# Reading a Nanobody Interface, One Substitution at a Time

The target is an ABM domain-containing protein from Acetobacter.

Target sequence: MSKIEVVAIVKVKPGKEAEAAAAMKACVEPSRAESTNHGYTPHRDLDNPDTLIFIERWDSREALQAHMETPHFRKMAAILEPLLAAPLSVHILQPL

Starting nanobody, numbered sequentially along the chain: EVQLVESGGGLVQAGGSLRLSCVASGIPFNSLTMAWYRQPPGNERDWVATILFSNTFYADSVKGRFTVSRDNAKNTLYLQMNSLEPEDTATYYCWDNHYDIWGQGTLVTVSS

Predicted starting complex, target first:
């Protein structure tokens, strides 16, 4: 079973990037503690200050789905929701 | 062929309710993310609501009034719109993230 890589793009309202980043950072340790996780790191887009990006690695699509049902993900999602300028964009990837 | 078809639009008085449907065909309806957008007359298309697995997200202007949901057995995405305001008048579009496709839209007109 091939592991998957995930890019999650979080575009926020102007001036909300610090608040969004704090919520995303708070989700890191609990997400990395999930047995199916092999990488979970928030990033800032250096050219677009309102764009934040998770780069993640999971065992499977099903593992990603289970992650998005955890209390720590749901807590982060609730904080991010009023900060979003656009829908969350999630890309599930395999190497070419 | 993958298609999304919206329905349920119409004329409604302010304060009223409508339920929009988006039926998907040619898609395995286990898609991660689907969304509703709307385009008010003469304006750009605005995001309304997103469903990502079991998580829902709403634009500020509709939060508390609109509910997005889906029924995987029927391959259908829904938008329940309550407490409608004239500012909600728009063509409503369904969008699927995986295929990056749009429906044809369904018109909602809210009269005062």
């Amino acid at each position: 079973m091939s592991k998957i890589e995930v890019v999650a793009i979080v575009k926020v309202k102007p001036g909300k990037e610090a608040e969004a980043a704090a919520a995303m950072k708070a989700c890191v340790e609990p997400s990395r503690a999930e047995s199916t996780n092999h990488g979970y790191t928030p990033h800032r887009d250096l050219d677009n200050p309102d764009t934040l990006i998770f780069i993640e690695r999971w065992d499977s699509r099903e593992a990603l789905q289970a992650h998005m049902e955890t209390p720590h993900f749901r807590k982060m999602a609730a904080i991010l929701e009023p900060l979003l300028a656009a829908p969350l964009s999630v890309h599930i990837l395999q190497p070419l | 062929e993958v298609q999304l078809v919206e329905s349920g639009g119409g004329l409604v008085q302010a304060g009223g309710s409508l339920r929009l449907s988006c039926v998907a065909s040619g898609i395995p309806f286990n898609s991660l993310t689907m969304a509703w957008y709307r385009q008010p007359p003469g304006n750009e298309r605005d995001w309304v609501a997103t469903i990502l697995f079991s998580n829902t997200f709403y634009a500020d202007s509709v939060k508390g009034r609109f509910t997005v949901s889906r029924d995987n057995a029927k391959n259908t995405l829904y938008l329940q719109m309550n407490s409608l305001e004239p500012e909600d008048t728009a063509t409503y579009y369904c969008w699927d993230n995986h295929y990056d496709i749009w429906g044809q839209g369904t018109l909602v007109t809210v009269s005062s």

All structures and binding changes here are a computational model's predictions; none has been observed in an experiment.

## 1. Ser54 to Pro

Ser54 sits in the binder's CDR2 and hydrogen-bonds to the target's Arg74. Say what Ser54 to Pro does to the interaction with the target.

Result: Nothing notable; the interaction is predicted to hold, and the starting design stays the best design so far. Pro54 loses the bond to Arg74 but rests against Glu69. Nearby, Leu32 and Leu52 pick up contacts while Phe53 loses its own with Gln65 and Met68. Perhaps these gains and losses roughly cancel.

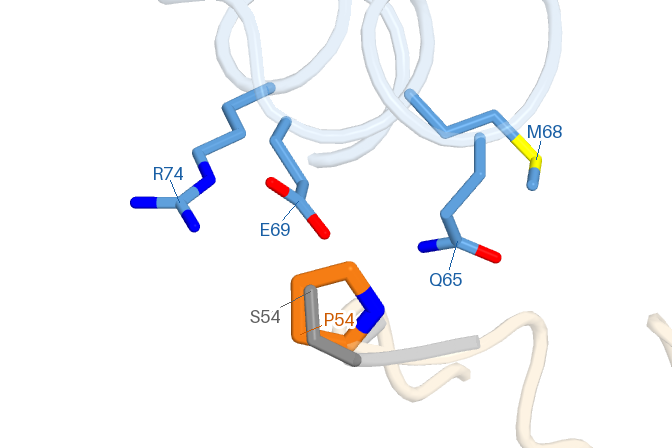
Ser54 to Pro in close-up, with the old side chain gray, the new one orange, and the target's Gln65, Met68, Glu69 and Arg74 blue. Dashes in these pictures mark polar contacts in a single prediction; the description keeps to bonds found in a majority of the models.

## 2. Asn97 to Glu

Asn97 is in CDR3, where its side chain hydrogen-bonds to the backbone of the target's Val90. Does Asn97 to Glu weaken or strengthen binding to the target?

Result: Strengthens, by prediction, and plainly so. Glu97 joins the best design so far. It now hydrogen-bonds to the target's Ser89 and lies against it, while Trp47 gives up a contact with Leu84. A likely reason is that the charged, polar side chain finds a suitable partner in the serine.

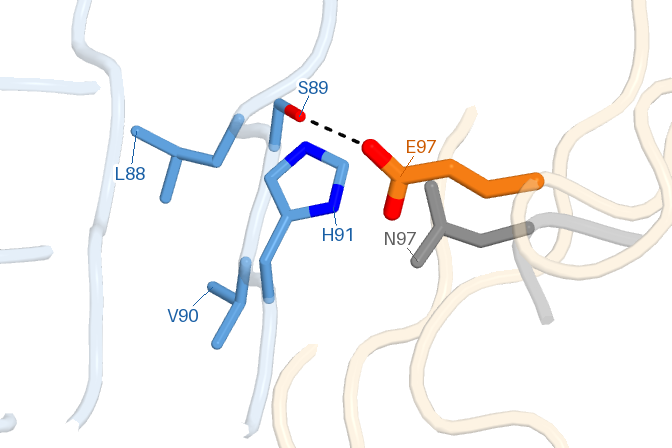
Asn97 to Glu in close-up, with the target's Leu88, Ser89, Val90 and His91.

## 3. Ser54 to Gln, Asn55 to Leu and Glu97 to Gln

Three substitutions arrive together. Ser54 bonds to the target's Arg74; Asn55, also in CDR2, bonds to the backbone of Met68 and touches Phe73; Glu97 bonds to Ser89. State whether the trio is favourable or unfavourable for binding.

Result: Unfavourable, according to the model, so the best design so far is unchanged. Gln54 turns to Glu69, Leu55 keeps only Phe73, and Gln97 swaps Ser89 for the backbone of Val90. The binder's Asn30 also loses a backbone hydrogen bond to Arg61. Several polar links change at once, so the loss can't be pinned on one substitution.

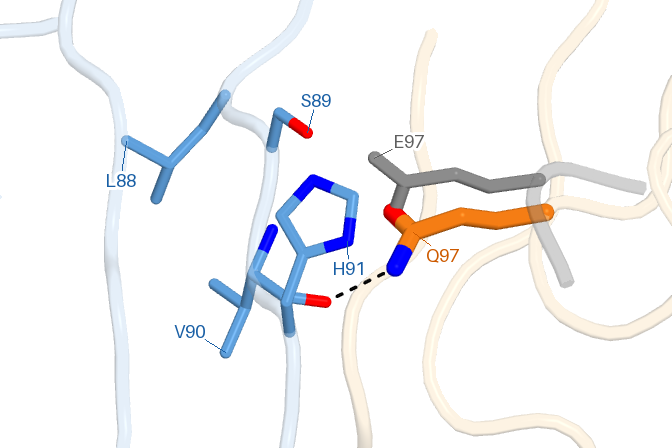
Glu97 to Gln in close-up, with the target's Leu88, Ser89, Val90 and His91.

## 4. Leu52 to Ile

Leu52, in CDR2, lies against the target's Met68 and Val90. Say what Leu52 to Ile does to the interaction with the target.

Result: It is predicted to tighten the interaction, a plain gain, and Ile52 is carried forward. Ile52 keeps both partners and adds Leu88, while Phe53 reaches Arg61. The two side chains match in size and greasiness, so the benefit probably comes from a better fit of shape.

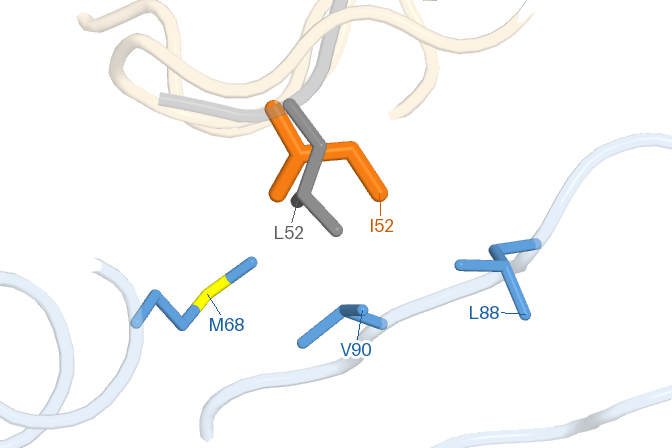
Leu52 to Ile in close-up, with the target's Met68, Leu88 and Val90.

## 5. Asn55 to Asp, Phe57 to Lys and Glu97 to Gly

Asn55 touches the target's Met68 and bonds to its backbone. Phe57, in CDR2, rests on Ala77 and Leu88, and Glu97 holds Ser89. Does this combination weaken or strengthen binding to the target?

Result: Weakens, and by a large predicted margin; the best design so far stands. The model can't settle on a placement for this variant, so there are no new contacts to read. Lysine puts a charge where a greasy ring was, and glycine has no side chain to reach Ser89. Either could contribute, but the trial doesn't separate them.

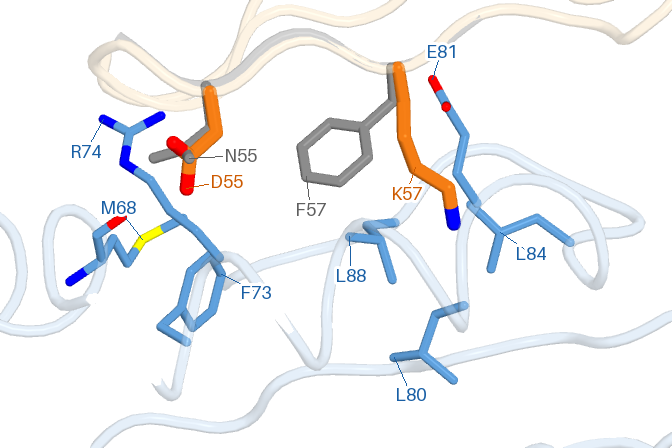
Phe57 to Lys and Asn55 to Asp laid onto the earlier design's pose, with the target's Met68, Phe73, Arg74, Leu80, Glu81, Leu84 and Leu88.

## 6. Thr33 to Val and Thr50 to Val

Thr33 in CDR1 only grazes the target's Val90, and Thr50 in CDR2 only grazes Pro87. State whether this pair is favourable or unfavourable for binding.

Result: Favourable, with a large predicted gain; both valines enter the best design so far. Val33 now sits firmly against Val90 and Val50 against Pro87. Tyr37 and Trp47, in the framework, also gain contacts around Leu84, Ala86 and Pro87, though Asn55 loses its bond to Met68's backbone. Valine is about threonine's size but lacks the hydroxyl, which likely suits these nonpolar neighbours. The two shares can't be told apart.

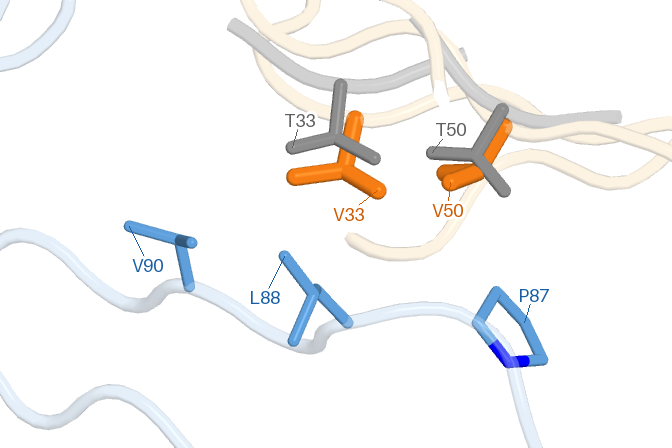
Thr50 to Val and Thr33 to Val in close-up, with the target's Pro87, Leu88 and Val90.

## 7. Ser54 to Arg and Phe57 to Leu

Ser54 now has only a slight touch on the target's Glu69, while Phe57 covers Ala77, Glu81 and Leu88. Say what this pair does to the interaction with the target.

Result: It is predicted to loosen the interaction, so neither substitution is kept. Arg54 does form a salt bridge with Glu69, and Leu57 keeps all three of Phe57's partners. Yet Phe53 loses Arg61 and Leu64, and Asn30 loses its backbone bond to Arg61. Perhaps those losses outweigh the new charge pair; the trial doesn't say which substitution causes them.

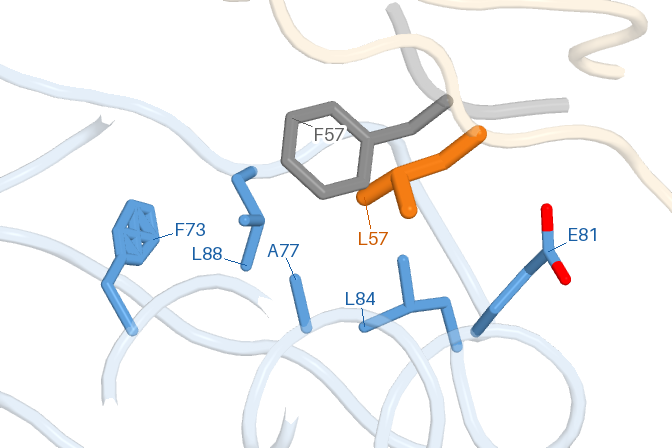
Phe57 to Leu in close-up, with the target's Phe73, Ala77, Glu81, Leu84 and Leu88.

## 8. Ile52 to Trp, Tyr58 to His and Glu97 to Ser

Ile52 fits among the target's Met68, Leu88 and Val90. Tyr58, in CDR2, offers a backbone hydrogen bond to Glu81, and Glu97 bonds to Ser89 and to the backbone of Val90. Does this trio weaken or strengthen binding to the target?

Result: Weakens, with a large predicted loss, and the best design so far holds its place. The variant gets no reliable placement, so its contacts can't be read. Tryptophan is much bulkier than isoleucine and may not fit, but the other two changes could matter as well.

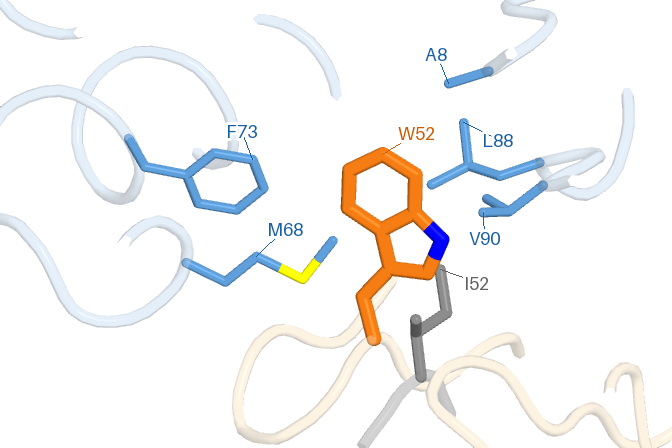
Ile52 to Trp in close-up, with the target's Ala8, Met68, Phe73, Leu88 and Val90.

## 9. Leu32 to Ile, Thr56 to Pro and Tyr58 to Val

Leu32, in CDR1, touches the target's Val90 and Ile92. Thr56 in CDR2 just grazes Glu81, and Tyr58 bonds to Glu81 through its backbone. State whether the trio is favourable or unfavourable for binding.

Result: Unfavourable, by prediction; nothing is carried forward. All three positions keep their former partners, including the backbone bond at position 58. Elsewhere, Asn30 loses its bond to Arg61 and Lys63 no longer lies against Glu81. These contacts give only a partial explanation.

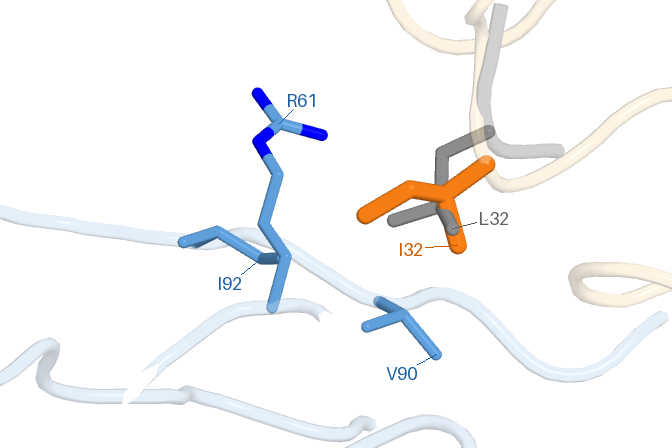
Leu32 to Ile in close-up, with the target's Arg61, Val90 and Ile92.

## 10. Leu32 to Ile

Here the CDR1 change stands alone. Leu32 still touches the target's Val90 and Ile92. Say what Leu32 to Ile does to the interaction with the target.

Result: The model expects it to loosen the interaction, so Leu32 remains in the best design so far. Ile32 keeps Ile92 but trades Val90 for Arg61, and Asn30's backbone bond to Arg61 disappears. Swapping a greasy partner for a charged one is a plausible cost.

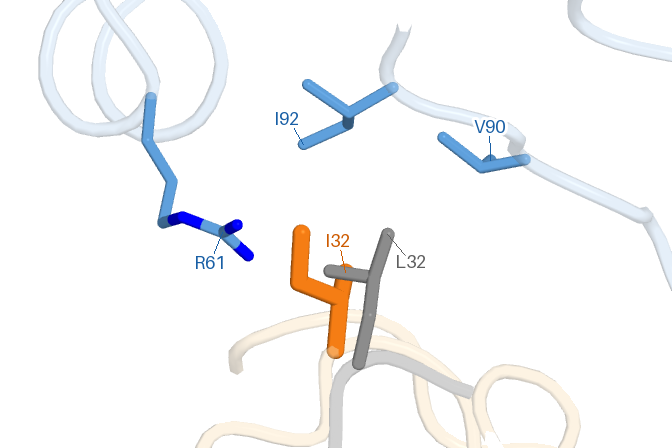
Leu32 to Ile, tried alone, with the target's Arg61, Val90 and Ile92.

## 11. Asn30 to Asp, Leu32 to Lys and Phe53 to Tyr

Asn30, in CDR1, bonds to the target's Arg61 through its backbone. Leu32 touches Val90 and Ile92, and Phe53, in CDR2, covers Arg61, Leu64, Gln65 and Met68. Does this trio weaken or strengthen binding to the target?

Result: Weakens, with a large predicted loss; the best design so far is unchanged. Asp30 has no lasting contact, Lys32 sits near the like-charged Arg61, and Tyr53 keeps all its partners but Arg61. Repulsion between Lys32 and Arg61 is a likely contributor, though the three effects remain mixed.

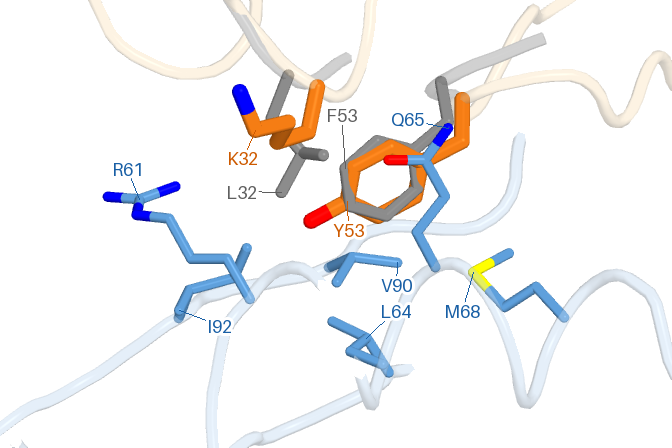
Phe53 to Tyr and Leu32 to Lys in close-up, with the target's Arg61, Leu64, Gln65, Met68, Val90 and Ile92.

## 12. Phe53 to Tyr, Asn55 to Pro and Phe57 to Ile

Phe53 covers the same four target residues as before. Asn55 touches Met68 and bonds to Arg74, while Phe57 rests on Ala77, Glu81 and Leu88. State whether this trio is favourable or unfavourable for binding.

Result: Unfavourable, and by a large predicted margin, so all three are dropped. The model finds no dependable placement, leaving no contacts to interpret. Proline can't replace asparagine's hydrogen bond, which may hurt, but the blame can't be divided.

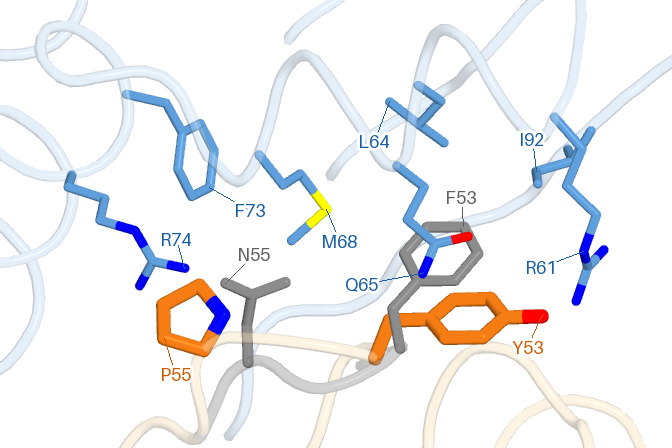
Phe53 to Tyr and Asn55 to Pro laid onto the earlier design's pose, with the target's Arg61, Leu64, Gln65, Met68, Phe73, Arg74 and Ile92.

## 13. Phe53 to Ala

Now Phe53 changes alone, from its place against the target's Arg61, Leu64, Gln65 and Met68. Say what Phe53 to Ala does to the interaction with the target.

Result: It is predicted to loosen the interaction greatly, and Phe53 stays. Ala53 reaches only Met68. Leu32 shifts towards Leu64 and Met68 but leaves Ile92, and Tyr37 loses Pro87. The simplest reading is that alanine is too small to replace the ring's broad greasy surface.

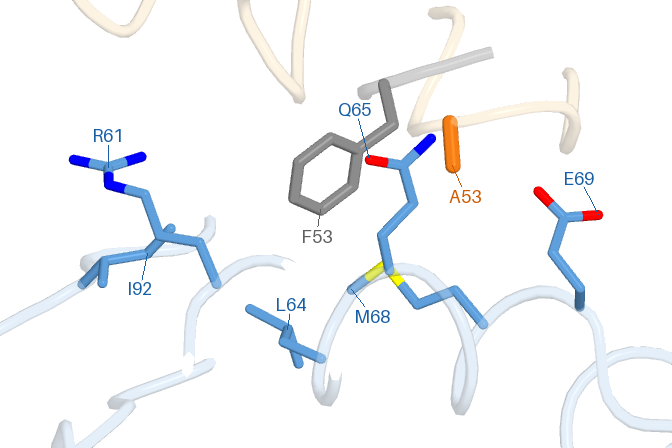
Phe53 to Ala in close-up, with the target's Arg61, Leu64, Gln65, Met68, Glu69 and Ile92.

## 14. Leu32 to Ile, Asn55 to Leu and Phe57 to Leu

Leu32 touches the target's Val90 and Ile92; Asn55 touches Met68 and bonds to Arg74; Phe57 rests on Ala77, Glu81 and Leu88. Does this trio weaken or strengthen binding to the target?

Result: Strengthens, by prediction, with a plain gain; all three enter the best design so far. Ile32 keeps Ile92, Leu55 meets Met68 and Phe73, and Leu57 keeps Glu81 and Leu88. Some contacts vanish, including Asn30's bond to Arg61. Greasy Leu55 between two nonpolar residues may help, but the gain belongs to the set.

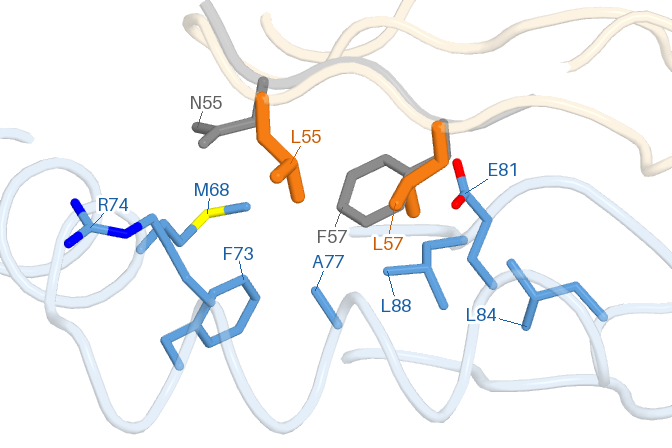
Phe57 to Leu and Asn55 to Leu in close-up, with the target's Met68, Phe73, Arg74, Ala77, Glu81, Leu84 and Leu88.

## 15. Leu55 to Arg

Leu55 lies against the target's Met68 and Phe73. State whether Leu55 to Arg is favourable or unfavourable for binding.

Result: Unfavourable, with a large predicted loss, so Leu55 stays. Arg55 forms a salt bridge with Glu69, and Ser54 bonds to Glu69 too. But Arg55 abandons both nonpolar partners and crowds the like-charged Arg74, which probably costs more than the salt bridge returns.

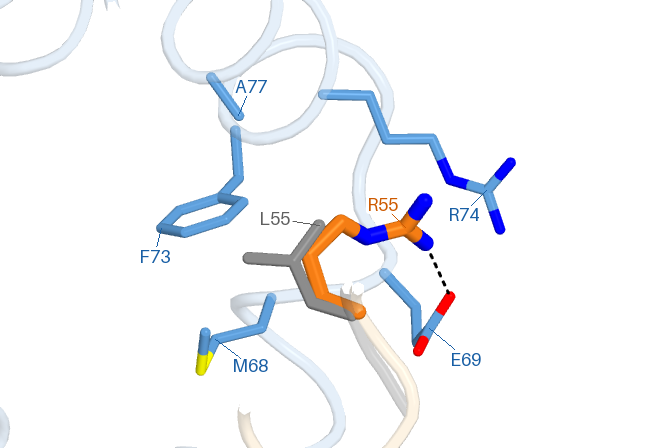
Leu55 to Arg in close-up, with the target's Met68, Glu69, Phe73, Arg74 and Ala77.

## 16. Ile32 to Pro and Phe53 to Gly

Ile32 touches the target's Ile92, and Phe53 covers Leu64, Gln65 and Met68. Say what this pair does to the interaction with the target.

Result: It is predicted to loosen the interaction greatly; neither change is kept. Pro32 still meets Ile92, but Gly53 has no steady contact and Leu55 slips off Met68. Losing the aromatic side chain is a likely part of the cost, with proline's share unclear.

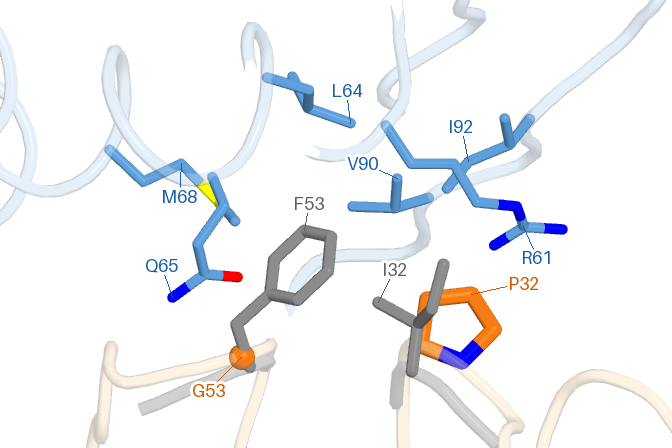
Phe53 to Gly and Ile32 to Pro in close-up, with the target's Arg61, Leu64, Gln65, Met68, Val90 and Ile92.

## 17. Glu97 to Arg

Glu97 bonds to the target's Ser89 and to the backbone of Val90. Does Glu97 to Arg weaken or strengthen binding to the target?

Result: Weakens, in the model's estimate, and Glu97 remains in the best design so far. Arg97 bonds to His91 instead and lies against it. Ile32 loses Ile92 and Val33 loses Val90. One new hydrogen bond apparently doesn't repay those losses.

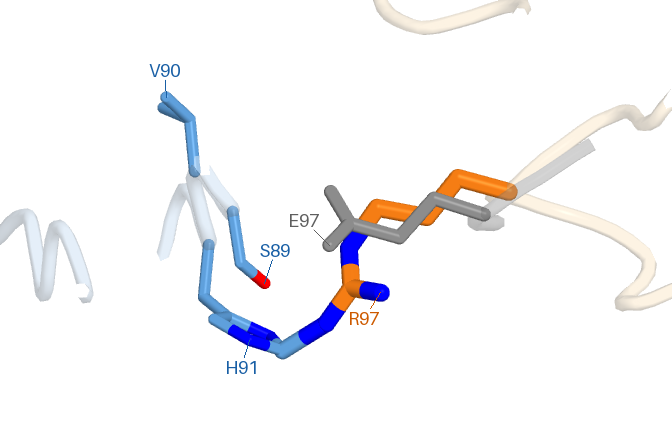
Glu97 to Arg in close-up, with the target's Ser89, Val90 and His91.

## 18. Phe53 to Gly

Glycine returns at position 53, this time alone, where Phe53 covers the target's Leu64, Gln65 and Met68. State whether Phe53 to Gly is favourable or unfavourable for binding.

Result: Unfavourable, by prediction, though the loss is smaller than when Pro32 came with it. Phe53 is kept. Gly53 makes no steady contact, as expected of a residue with no side chain to cover this patch.

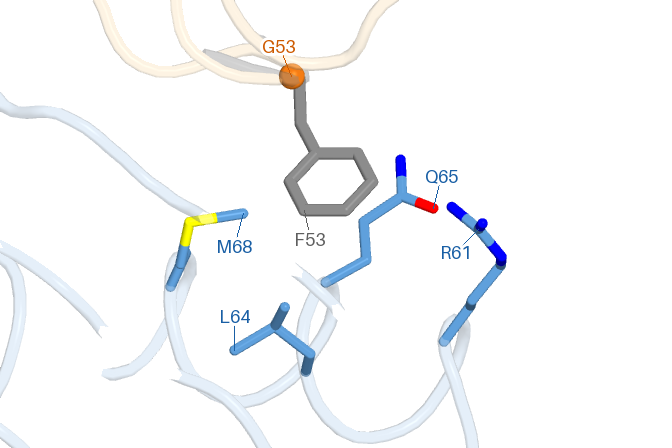
Phe53 to Gly in close-up, with the target's Arg61, Leu64, Gln65 and Met68.

## The overall best design

The best design overall is the one formed in trial 14. It carries Ile32, Val33, Val50, Ile52, Leu55, Leu57 and Glu97, and it is predicted to bind far better than the starting nanobody.

Final sequence: EVQLVESGGGLVQAGGSLRLSCVASGIPFNSIVMAWYRQPPGNERDWVAVIIFSLTLYADSVKGRFTVSRDNAKNTLYLQMNSLEPEDTATYYCWDEHYDIWGQGTLVTVSS

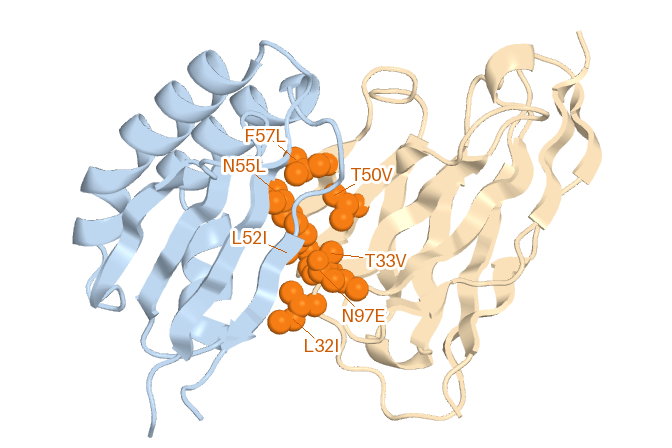
The whole final complex, with the target pale blue, the binder pale orange, and the side chains that differ from the start shown as orange spheres.

## What this target wants from a binder

The predictions favor a greasy centre with polar contacts around it. Position 53 wants a large aromatic side chain: alanine and glycine each cost binding when tried alone, and tyrosine appears only in losing combinations, so it remains unresolved. Position 52 favors isoleucine over leucine, against the target's Met68, Leu88 and Val90. Valines at 33 and 50 suit Val90 and Pro87, though they were tested only as a pair.

At position 55, leucine suits Met68 and Phe73 in the final design, and arginine there is strongly disfavored. Leucine at 57 is less certain, since it loses in one combination and wins in another. Position 32 depends on its surroundings: isoleucine hurts alone but belongs to the winning trio, and lysine near Arg61 looks risky.

Position 97 favors glutamate, which reaches Ser89 and the backbone of Val90; arginine alone is worse. Asp60 and Lys63, never varied, pair with the target's Lys13 and Glu81 and seem sensible to keep. Above all, avoid giving up nonpolar cover for a new charge: the arginines at 54 and 55 both gain a salt bridge to Glu69, yet neither variant is predicted to improve binding.